Researcher: The target is an HTH tetR-type domain-containing protein from Mycobacteriaceae: MNSSDPASSDRSVGMRERKMTQSRLAIRREAFRLFEQQGYADTTVEQIAAAAEVSPRTLYRYFGGKEGLLMSDDQIAPIVEAFVNAPRDLGYVQAYRHAVTSVFGSLNPEQREDAITGQRILYTVPEARGLVYSAYLRLADLVTEALLQRPDGPADEQERQVMASAIVGVLMVTSHGVPLPQAALEQALSVLDDKLS

The starting nanobody, numbered sequentially along its chain, is: EVQLVESGGGVVQPGRSLRLSCAASGFTIFDFFMHWVRQAPGKGLEWIGWISFLGETNYNPSLKSLVTISRDDSTNTLYLQMNSLRAEDTAIYYCARAVLFFLFPFIDYWGKGTLVTVSS

Predicted complex (target, then binder):
């Protein structure tokens, strides 16, 4: 067996990652269907696992529980990578916009439906609205890590955390209030770039 | 193929009412926040309002008493009712589909726009 070829190993890793992605999407699809049919509070992990034809243990391994099903974990790494690799003449606002729009534009139909449905549930299910705070904290951690990887990010860990939290704070306000035109949101975040640099 | 096609624009006298339509295809409008936005000649974009997944509406405070957004899920059509039209309401009117992705809000599809001219 001549399976030590790097190209063969890369194909095996890529196939495994696609299978894991497909499994996660299938579990989330069944969860979202049940959440919309019977409500978030009345849907159990056991019901979701049964509908997705996986064990509850598999569901916990992928998502950590019912709350983790509302997170779009599959797109976190691509967004961080796109943010880190965004053109260096972009400020943080434009780099984040670049990352999000690039990743969203590259989703296949199943991934896009997954993202859109998850967003709808977070905004329409009262029990899920409390989970938005957890999502903000997780996003702040991700932006903090991404800032370490950018050449123009603050060198100090505390400064990265403060900057990431400020960016997320602006996004949080705009996500729950009257939608701002994209230019106004980008301008607000650009003010942070100027003041915190 | 996601498409948004506005219609119902044209020339209208001041003080009259006008209803604009936005026919959507390739997606179901009640699954999204749907927006109306306008752009007067030589001006920037002005947000008019949105309608949510649940049919809840929210409007630009300066326009709130003059506009109503509604939808018909059976025809997958969004509407903008405008009353007491004034010359300053002359603009290209766009419908738009919005997403929120990793807490960044953006419009991912725009209609072509329909021109409304308010003149005597």
């Amino acid at each position: 067996m001549n399976s030590s070829d790097p190209a063969s190993s890369d194909r095996s890793v890529g196939m495994r990652e696609r299978k894991m992605t497909q499994s996660r999407l299938a579990i989330r699809r069944e969860a979202f269907r049940l959440f919309e049919q019977q409500g978030y509070a009345d849907t159990t992990v056991e019901q979701i696992a049964a509908a997705a034809e996986v064990s509850p243990r598999t569901l916990y391994r992928y998502f950590g529980g019912k709350e983790g099903l509302l997170m779009s974990d599959d797109q976190i790494a691509p967004i961080v990578e796109a943010f880190v690799n965004a053109p260096r003449d972009l400020g943080y606002v434009q780099a984040y916009r670049h990352a999000v729009t690039s990743v969203f534009g590259s989703l296949n139909p199943e991934q896009r439906e997954d993202a859109i449905t998850g967003q709808r549930i977070l905004y329409t299910v009262p029990e899920a609205r409390g989970l938005v705070y957890s999502a903000y904290l997780r996003l702040a951690d991700l932006v903090t890590e991404a800032l370490l990887q950018r050449p123009d990010g603050p060198a100090d860990e505390q400064e990265r955390q403060v900057m990431a939290s400020a960016i997320v704070g602006v996004l949080m306000v705009t996500s729950h209030g009257v939608p701002l035109p994209q230019a106004a949101l980008e301008q607000a975040l650009s003010v942070l770039d100027d003041k915190l640099s | 193929e996601v498409q948004l096609v506005e219609s119902g624009g044209g020339v209208v006298q001041p003080g009259r009412s006008l209803r604009l339509s936005c026919a959507a295809s390739g997606f179901t409008i009640f699954d999204f926040f749907m927006h109306w936005v306008r752009q007067a000649p030589g001006k920037g974009l002005e947000w008019i309002g949105w309608i949510s997944f649940l049919g809840e509406t929210n409007y630009n405070p300066s326009l709130k008493s003059l506009v109503t957004i509604s939808r018909d899920d059976s025809t997958n059509t969004l509407y903008l009712q405008m009353n007491s039209l004034r010359a300053e309401d002359t603009a290209i009117y766009y419908c738009a589909r919005a997403v929120l992705f990793f807490l960044f809000p953006f419009i991912d599809y725009w209609g072509k726009g329909t021109l409304v001219t308010v003149s005597s």

Modeller: All structures and outcomes here are computed predictions, and none has been tested by experiment.

Researcher: What does L54F do in the binder's CDR2?

Modeller: Computed binding stays about the same, so the starting design remains the incumbent. The leucine only grazes target T124, while the phenylalanine rests against target R129. In CDR3, binder V99 loses target F104 and binder F104 loses target Y96, which may offset any gain.

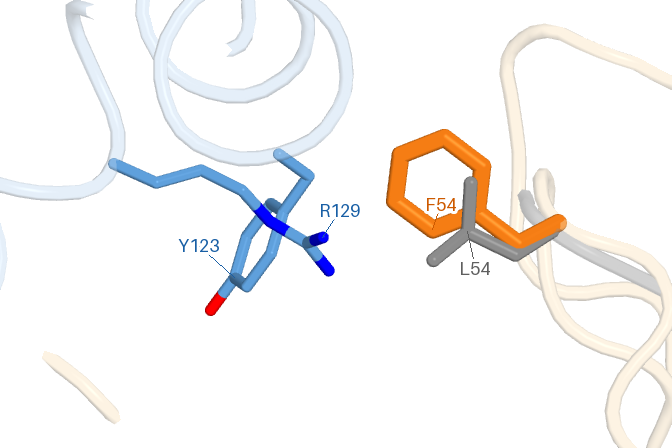
L54F near target Y123 and R129, with the old binder laid onto the new pose, the old side chain gray, the new one orange and target residues blue. Here and below, any dashes link polar atoms that lie close in one sampled model; the description keeps to bonds found in a majority of the models.

Researcher: What about F53L in CDR2, with P105A and F106I in CDR3?

Modeller: This design is predicted to bind better and becomes the incumbent. Binder L53 keeps target R120 and T124, and binder I106 keeps target V100 and F104 but gives up T101. Where the proline hardly met the target, the alanine lies against its loop residues G177 and P179. Binder F33 and F102 also gain target Y123 and V100, respectively. Smaller side chains may allow a closer fit, but no single edit can take the credit.

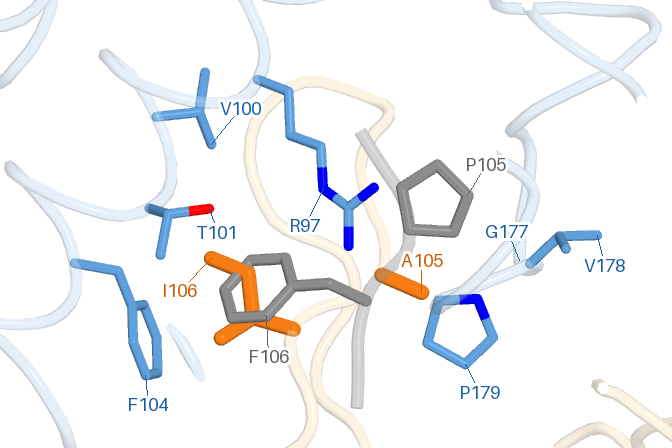
P105A and F106I with target V100, T101, F104, G177 and P179.

Researcher: And L53N on that incumbent?

Modeller: Computed binding goes down, so leucine stays. It sits against target R120 and T124, whereas asparagine only brushes T124, and binder F33 loses target Y123. A short polar amide probably covers the nonpolar parts of this helix less well.

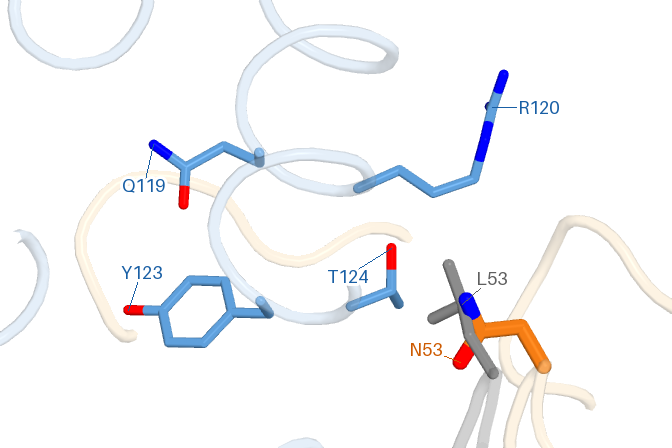
L53N beside target R120, Y123 and T124.

Researcher: How does F32G in CDR1 fare alongside F104D and I106T?

Modeller: The calculation disfavors this design, and it is dropped. The glycine loses target I116, and the threonine loses target V100 and F104. Binder D104 forms a salt bridge with target R97, as does binder D31 with target R120. These charge pairs apparently cannot replace the lost hydrophobic contact, though the edits' effects cannot be separated.

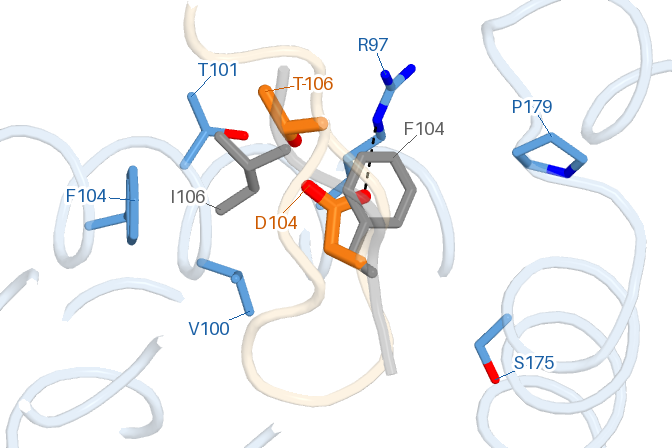
F104D and I106T with target R97, V100 and F104.

Researcher: What happens with F101V in CDR3?

Modeller: It is predicted to bind far worse, so phenylalanine stays. The ring sits among target Q75, V100, V103, F104, L107 and A115, while valine reaches only V100 and F104. It likely leaves much of this largely hydrophobic pocket empty.

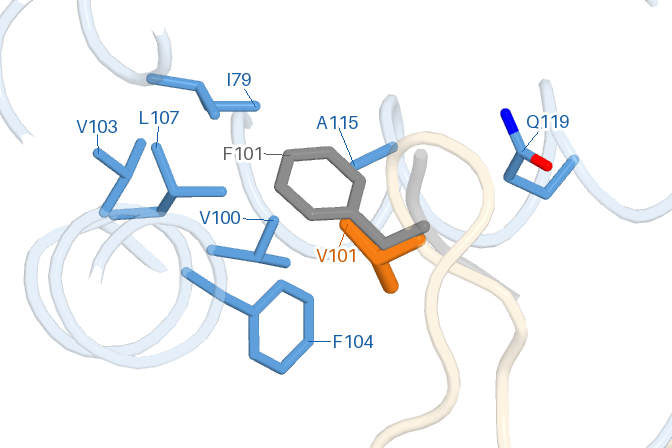
F101V among target V100, V103, F104, L107 and A115.

Researcher: And I106M?

Modeller: Predicted binding is essentially unchanged, and the incumbent keeps isoleucine. Methionine holds on to target F104 and trades target V100 for T101, which looks like an even exchange between nonpolar side chains.

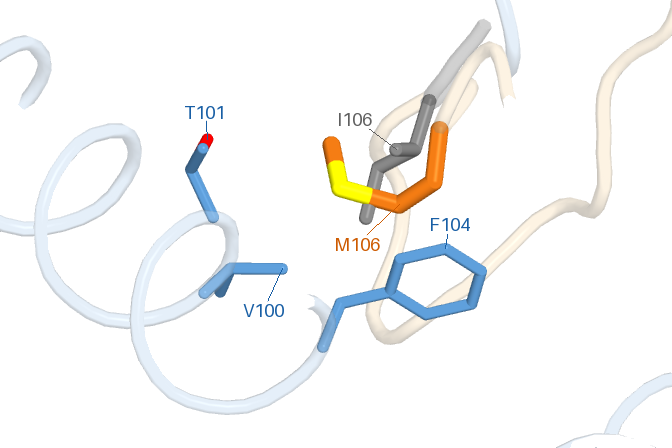
I106M beside target V100, T101 and F104.

Researcher: What does A105Q do next door?

Modeller: This design is expected to be a stronger binder and becomes the incumbent. The local contacts don't explain why: alanine lies against target G177 and P179, while glutamine merely skims S175. The benefit may be indirect, since binder D31 gains a backbone hydrogen bond to target Q119, and binder W50 and L53 pick up target H176 and Y123, respectively.

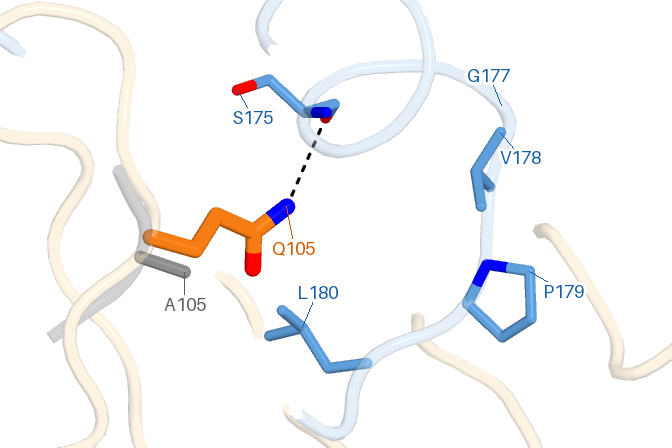
A105Q near target S175, G177 and P179.

Researcher: Back in CDR2, how does L54R fare?

Modeller: The calculation rates it about level, so leucine stays. Arginine keeps target Y123, loses T124 and brings its positive charge near target R129. That it costs so little suggests a tolerant position.

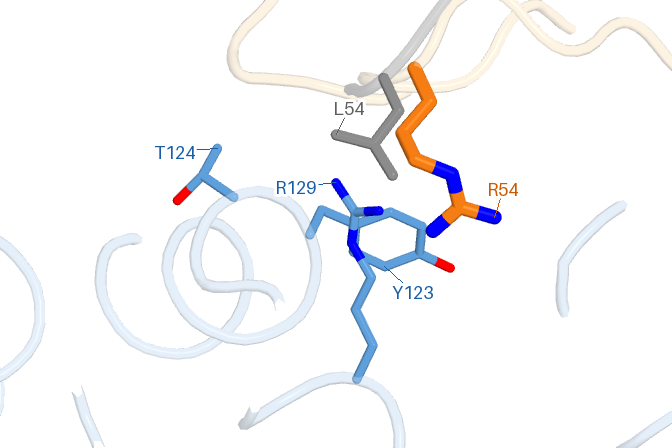
L54R with target Y123, T124 and R129.

Researcher: What about F33Y, L54Y and L100I, one in each CDR?

Modeller: By the model, this design is less likely to bind, and the incumbent stands. Binder Y33 trades contact with target Q119 and Y123 for a hydrogen bond to the target's S175 backbone. Binder Y54 bonds to the backbone of target Y123 but loses T124. The isoleucine keeps target Y123 but loses S175 and Q119, including a backbone hydrogen bond to the latter. Binder D31 loses its bond to Q119 too, so the combined edits may loosen the hold on that target helix.

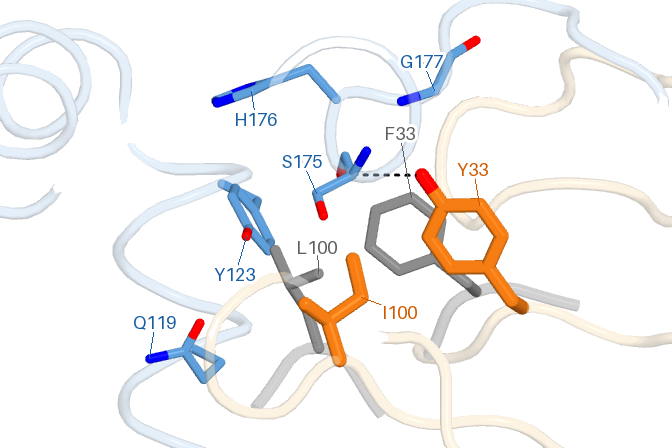
L100I and F33Y with target Q119, Y123 and S175.

Researcher: How does F101L compare with the incumbent?

Modeller: Computed binding goes down sharply, and the edit is discarded. Like valine, leucine keeps target V100 and F104 but misses Q75, V103, L107 and A115. Hydrophobicity alone seems insufficient, and the pocket probably needs the reach and flat shape of a ring.

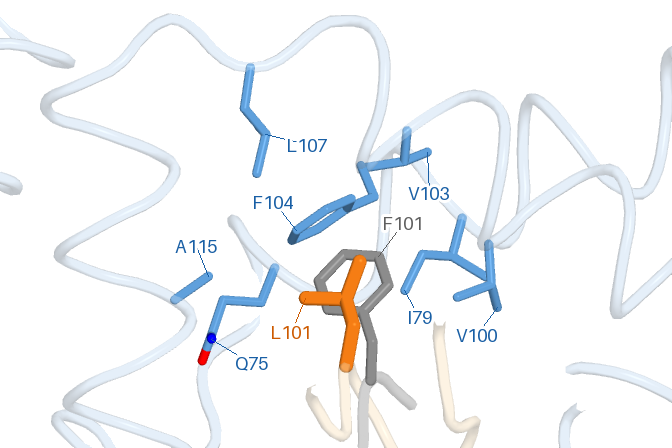
F101L among target Q75, V100, V103, F104, L107 and A115.

Researcher: And D108A, toward the end of CDR3?

Modeller: It is expected to be a weaker binder, so aspartate stays. The carboxylate forms a salt bridge with target R112, while alanine makes no lasting contact. Losing that charge pair is the likely cause, although binder F102 also slips off target V100.

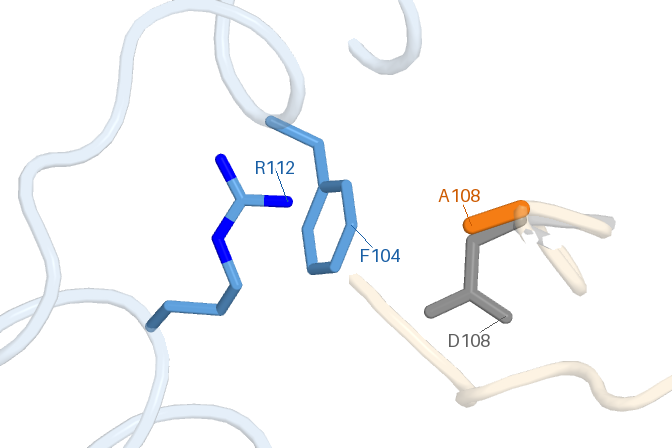
D108A near target F104 and R112.

Researcher: What does F104V do in the binder's CDR3?

Modeller: Computed binding goes up, making this the incumbent. The phenylalanine leans only on target R97, whereas valine fits against Y96, R97 and V100. Binder L103 gains target M172 and binder D31 forms a salt bridge with target R120, though binder F101 loses target V103. A compact nonpolar side chain seems to sit better against this helix.

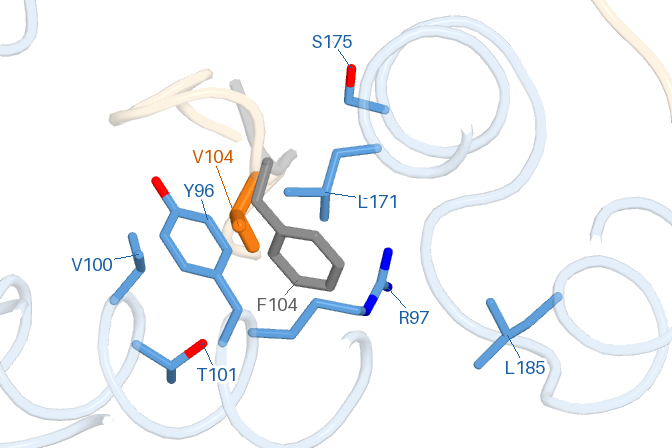
Binder F104V with target Y96, R97 and V100.

Researcher: What about N58S in CDR2, with R97Y and Q105L in CDR3?

Modeller: The calculation strongly disfavors this design, so none of it is kept. In the incumbent, binder N58 hydrogen-bonds to the backbone of target H176 and G177, and binder Q105 now bonds to that of target S175. Serine and leucine lose these bonds, and binder W50 loses its own to target G177. The tyrosine removes a positive charge near target R112 but finds no stable contact. The lost backbone bonds are a plausible cause, though no edit is isolated.

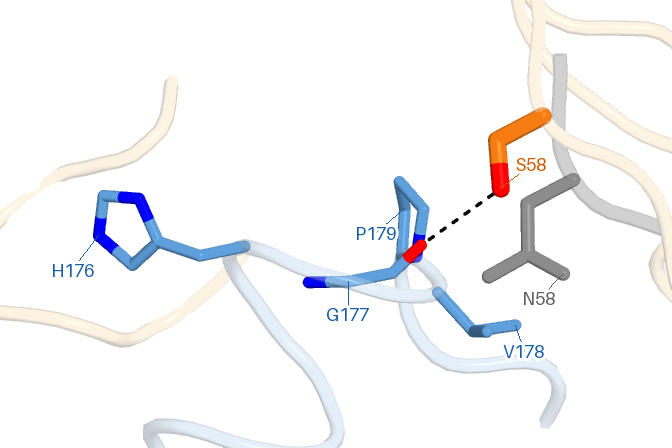
N58S beside target H176, G177, V178 and P179.

Researcher: And N58K by itself?

Modeller: It is predicted to bind about as well, and asparagine stays. Lysine gives up the hydrogen bonds and only lightly touches target H176 and G177, so the contacts don't explain the tie. It does caution against blaming the previous result on the asparagine's bonds alone.

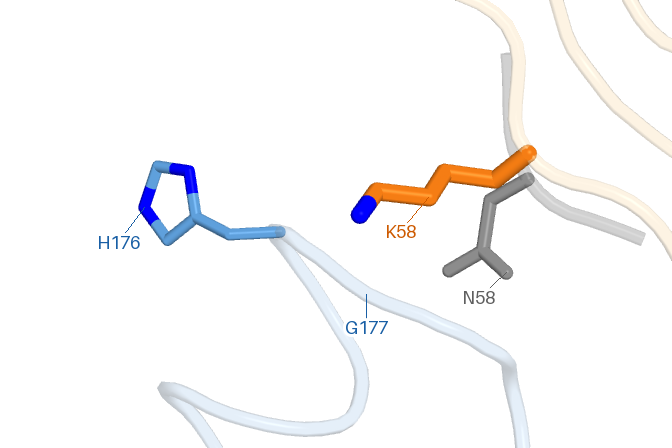
N58K beside target H176 and G177.

Researcher: How do L53V, F101Y and Q105Y fare together?

Modeller: The design is predicted to bind worse and is set aside. The valine keeps target Y123 but no longer reaches Q119 or R120. Binder Y101 retains target V100, F104 and A115 but loses Q75 and L107, perhaps because its hydroxyl suits the pocket poorly. Binder Y105 preserves the bond to the target's S175 backbone but leaves P179. Any of these could contribute.

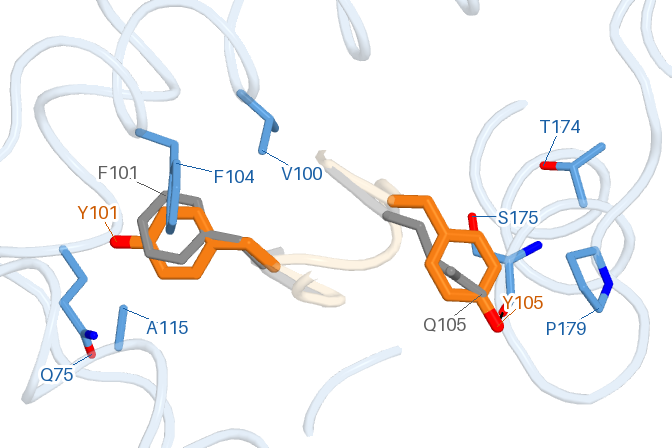
F101Y and Q105Y with target Q75, V100, F104, A115, S175 and P179.

Researcher: What happens with F33Y, R97S and D108K?

Modeller: This design is less likely to bind, by the model, and the incumbent holds. Binder Y33 loses the phenylalanine's close contact with target Q119 and Y123. The serine removes a like charge near target R112, but the lysine gives up the salt bridge to that arginine and rests on target I116 instead. That loss echoes D108A, though here the edits may share the cost.

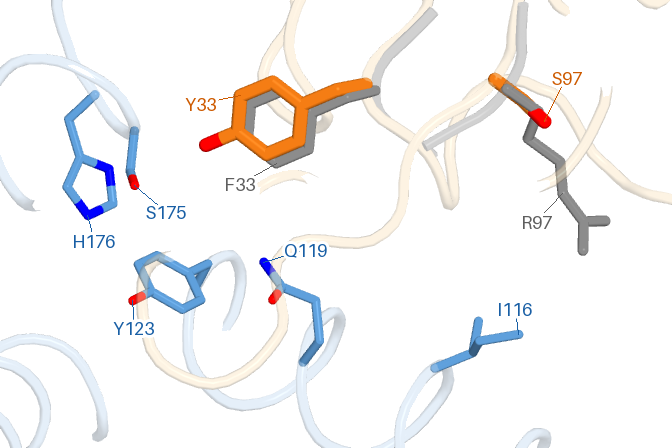
F33Y and R97S with target I116, Q119, Y123 and S175.

Researcher: Which design comes out best overall?

Modeller: The one carrying F53L, F104V, P105Q and F106I, which is predicted to bind far better than the start and has a confidently modelled interface: EVQLVESGGGVVQPGRSLRLSCAASGFTIFDFFMHWVRQAPGKGLEWIGWISLLGETNYNPSLKSLVTISRDDSTNTLYLQMNSLRAEDTAIYYCARAVLFFLVQIIDYWGKGTLVTVSS

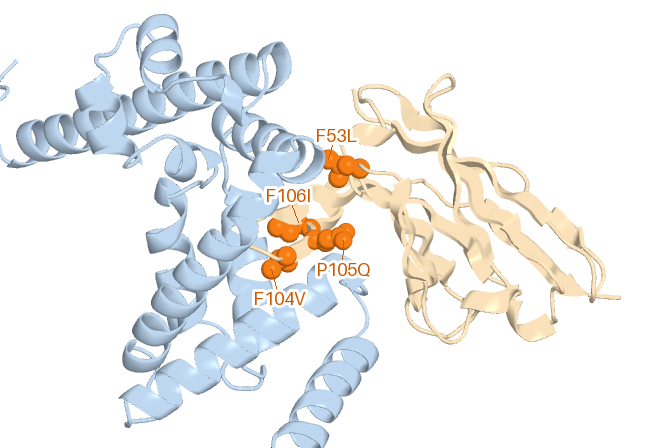
The whole final complex, with the target pale blue, the binder pale orange and side chains that differ from the start as orange spheres.

Researcher: So what does this target want from a binder?

Modeller: The predictions favor a hydrophobic CDR3 shaped to the target's helices. The clearest preference is binder F101 in the pocket around target V100, F104, L107 and A115. Binder F102 and L103 extend that surface, though neither is varied here. Nearby on the binder, compact valine is favored at 104, and isoleucine or methionine serves at 106.

Around this core, the calculation favors binder L53 against target R120 and Y123, binder Q105 beside target S175, and binder D108 paired with target R112. Binder positions 54 and 58 look more tolerant. The predictions argue against aliphatic replacements at 101, asparagine at 53, removing the acid at 108, and combinations that give up nonpolar contact, even when they add salt bridges or hydrogen bonds.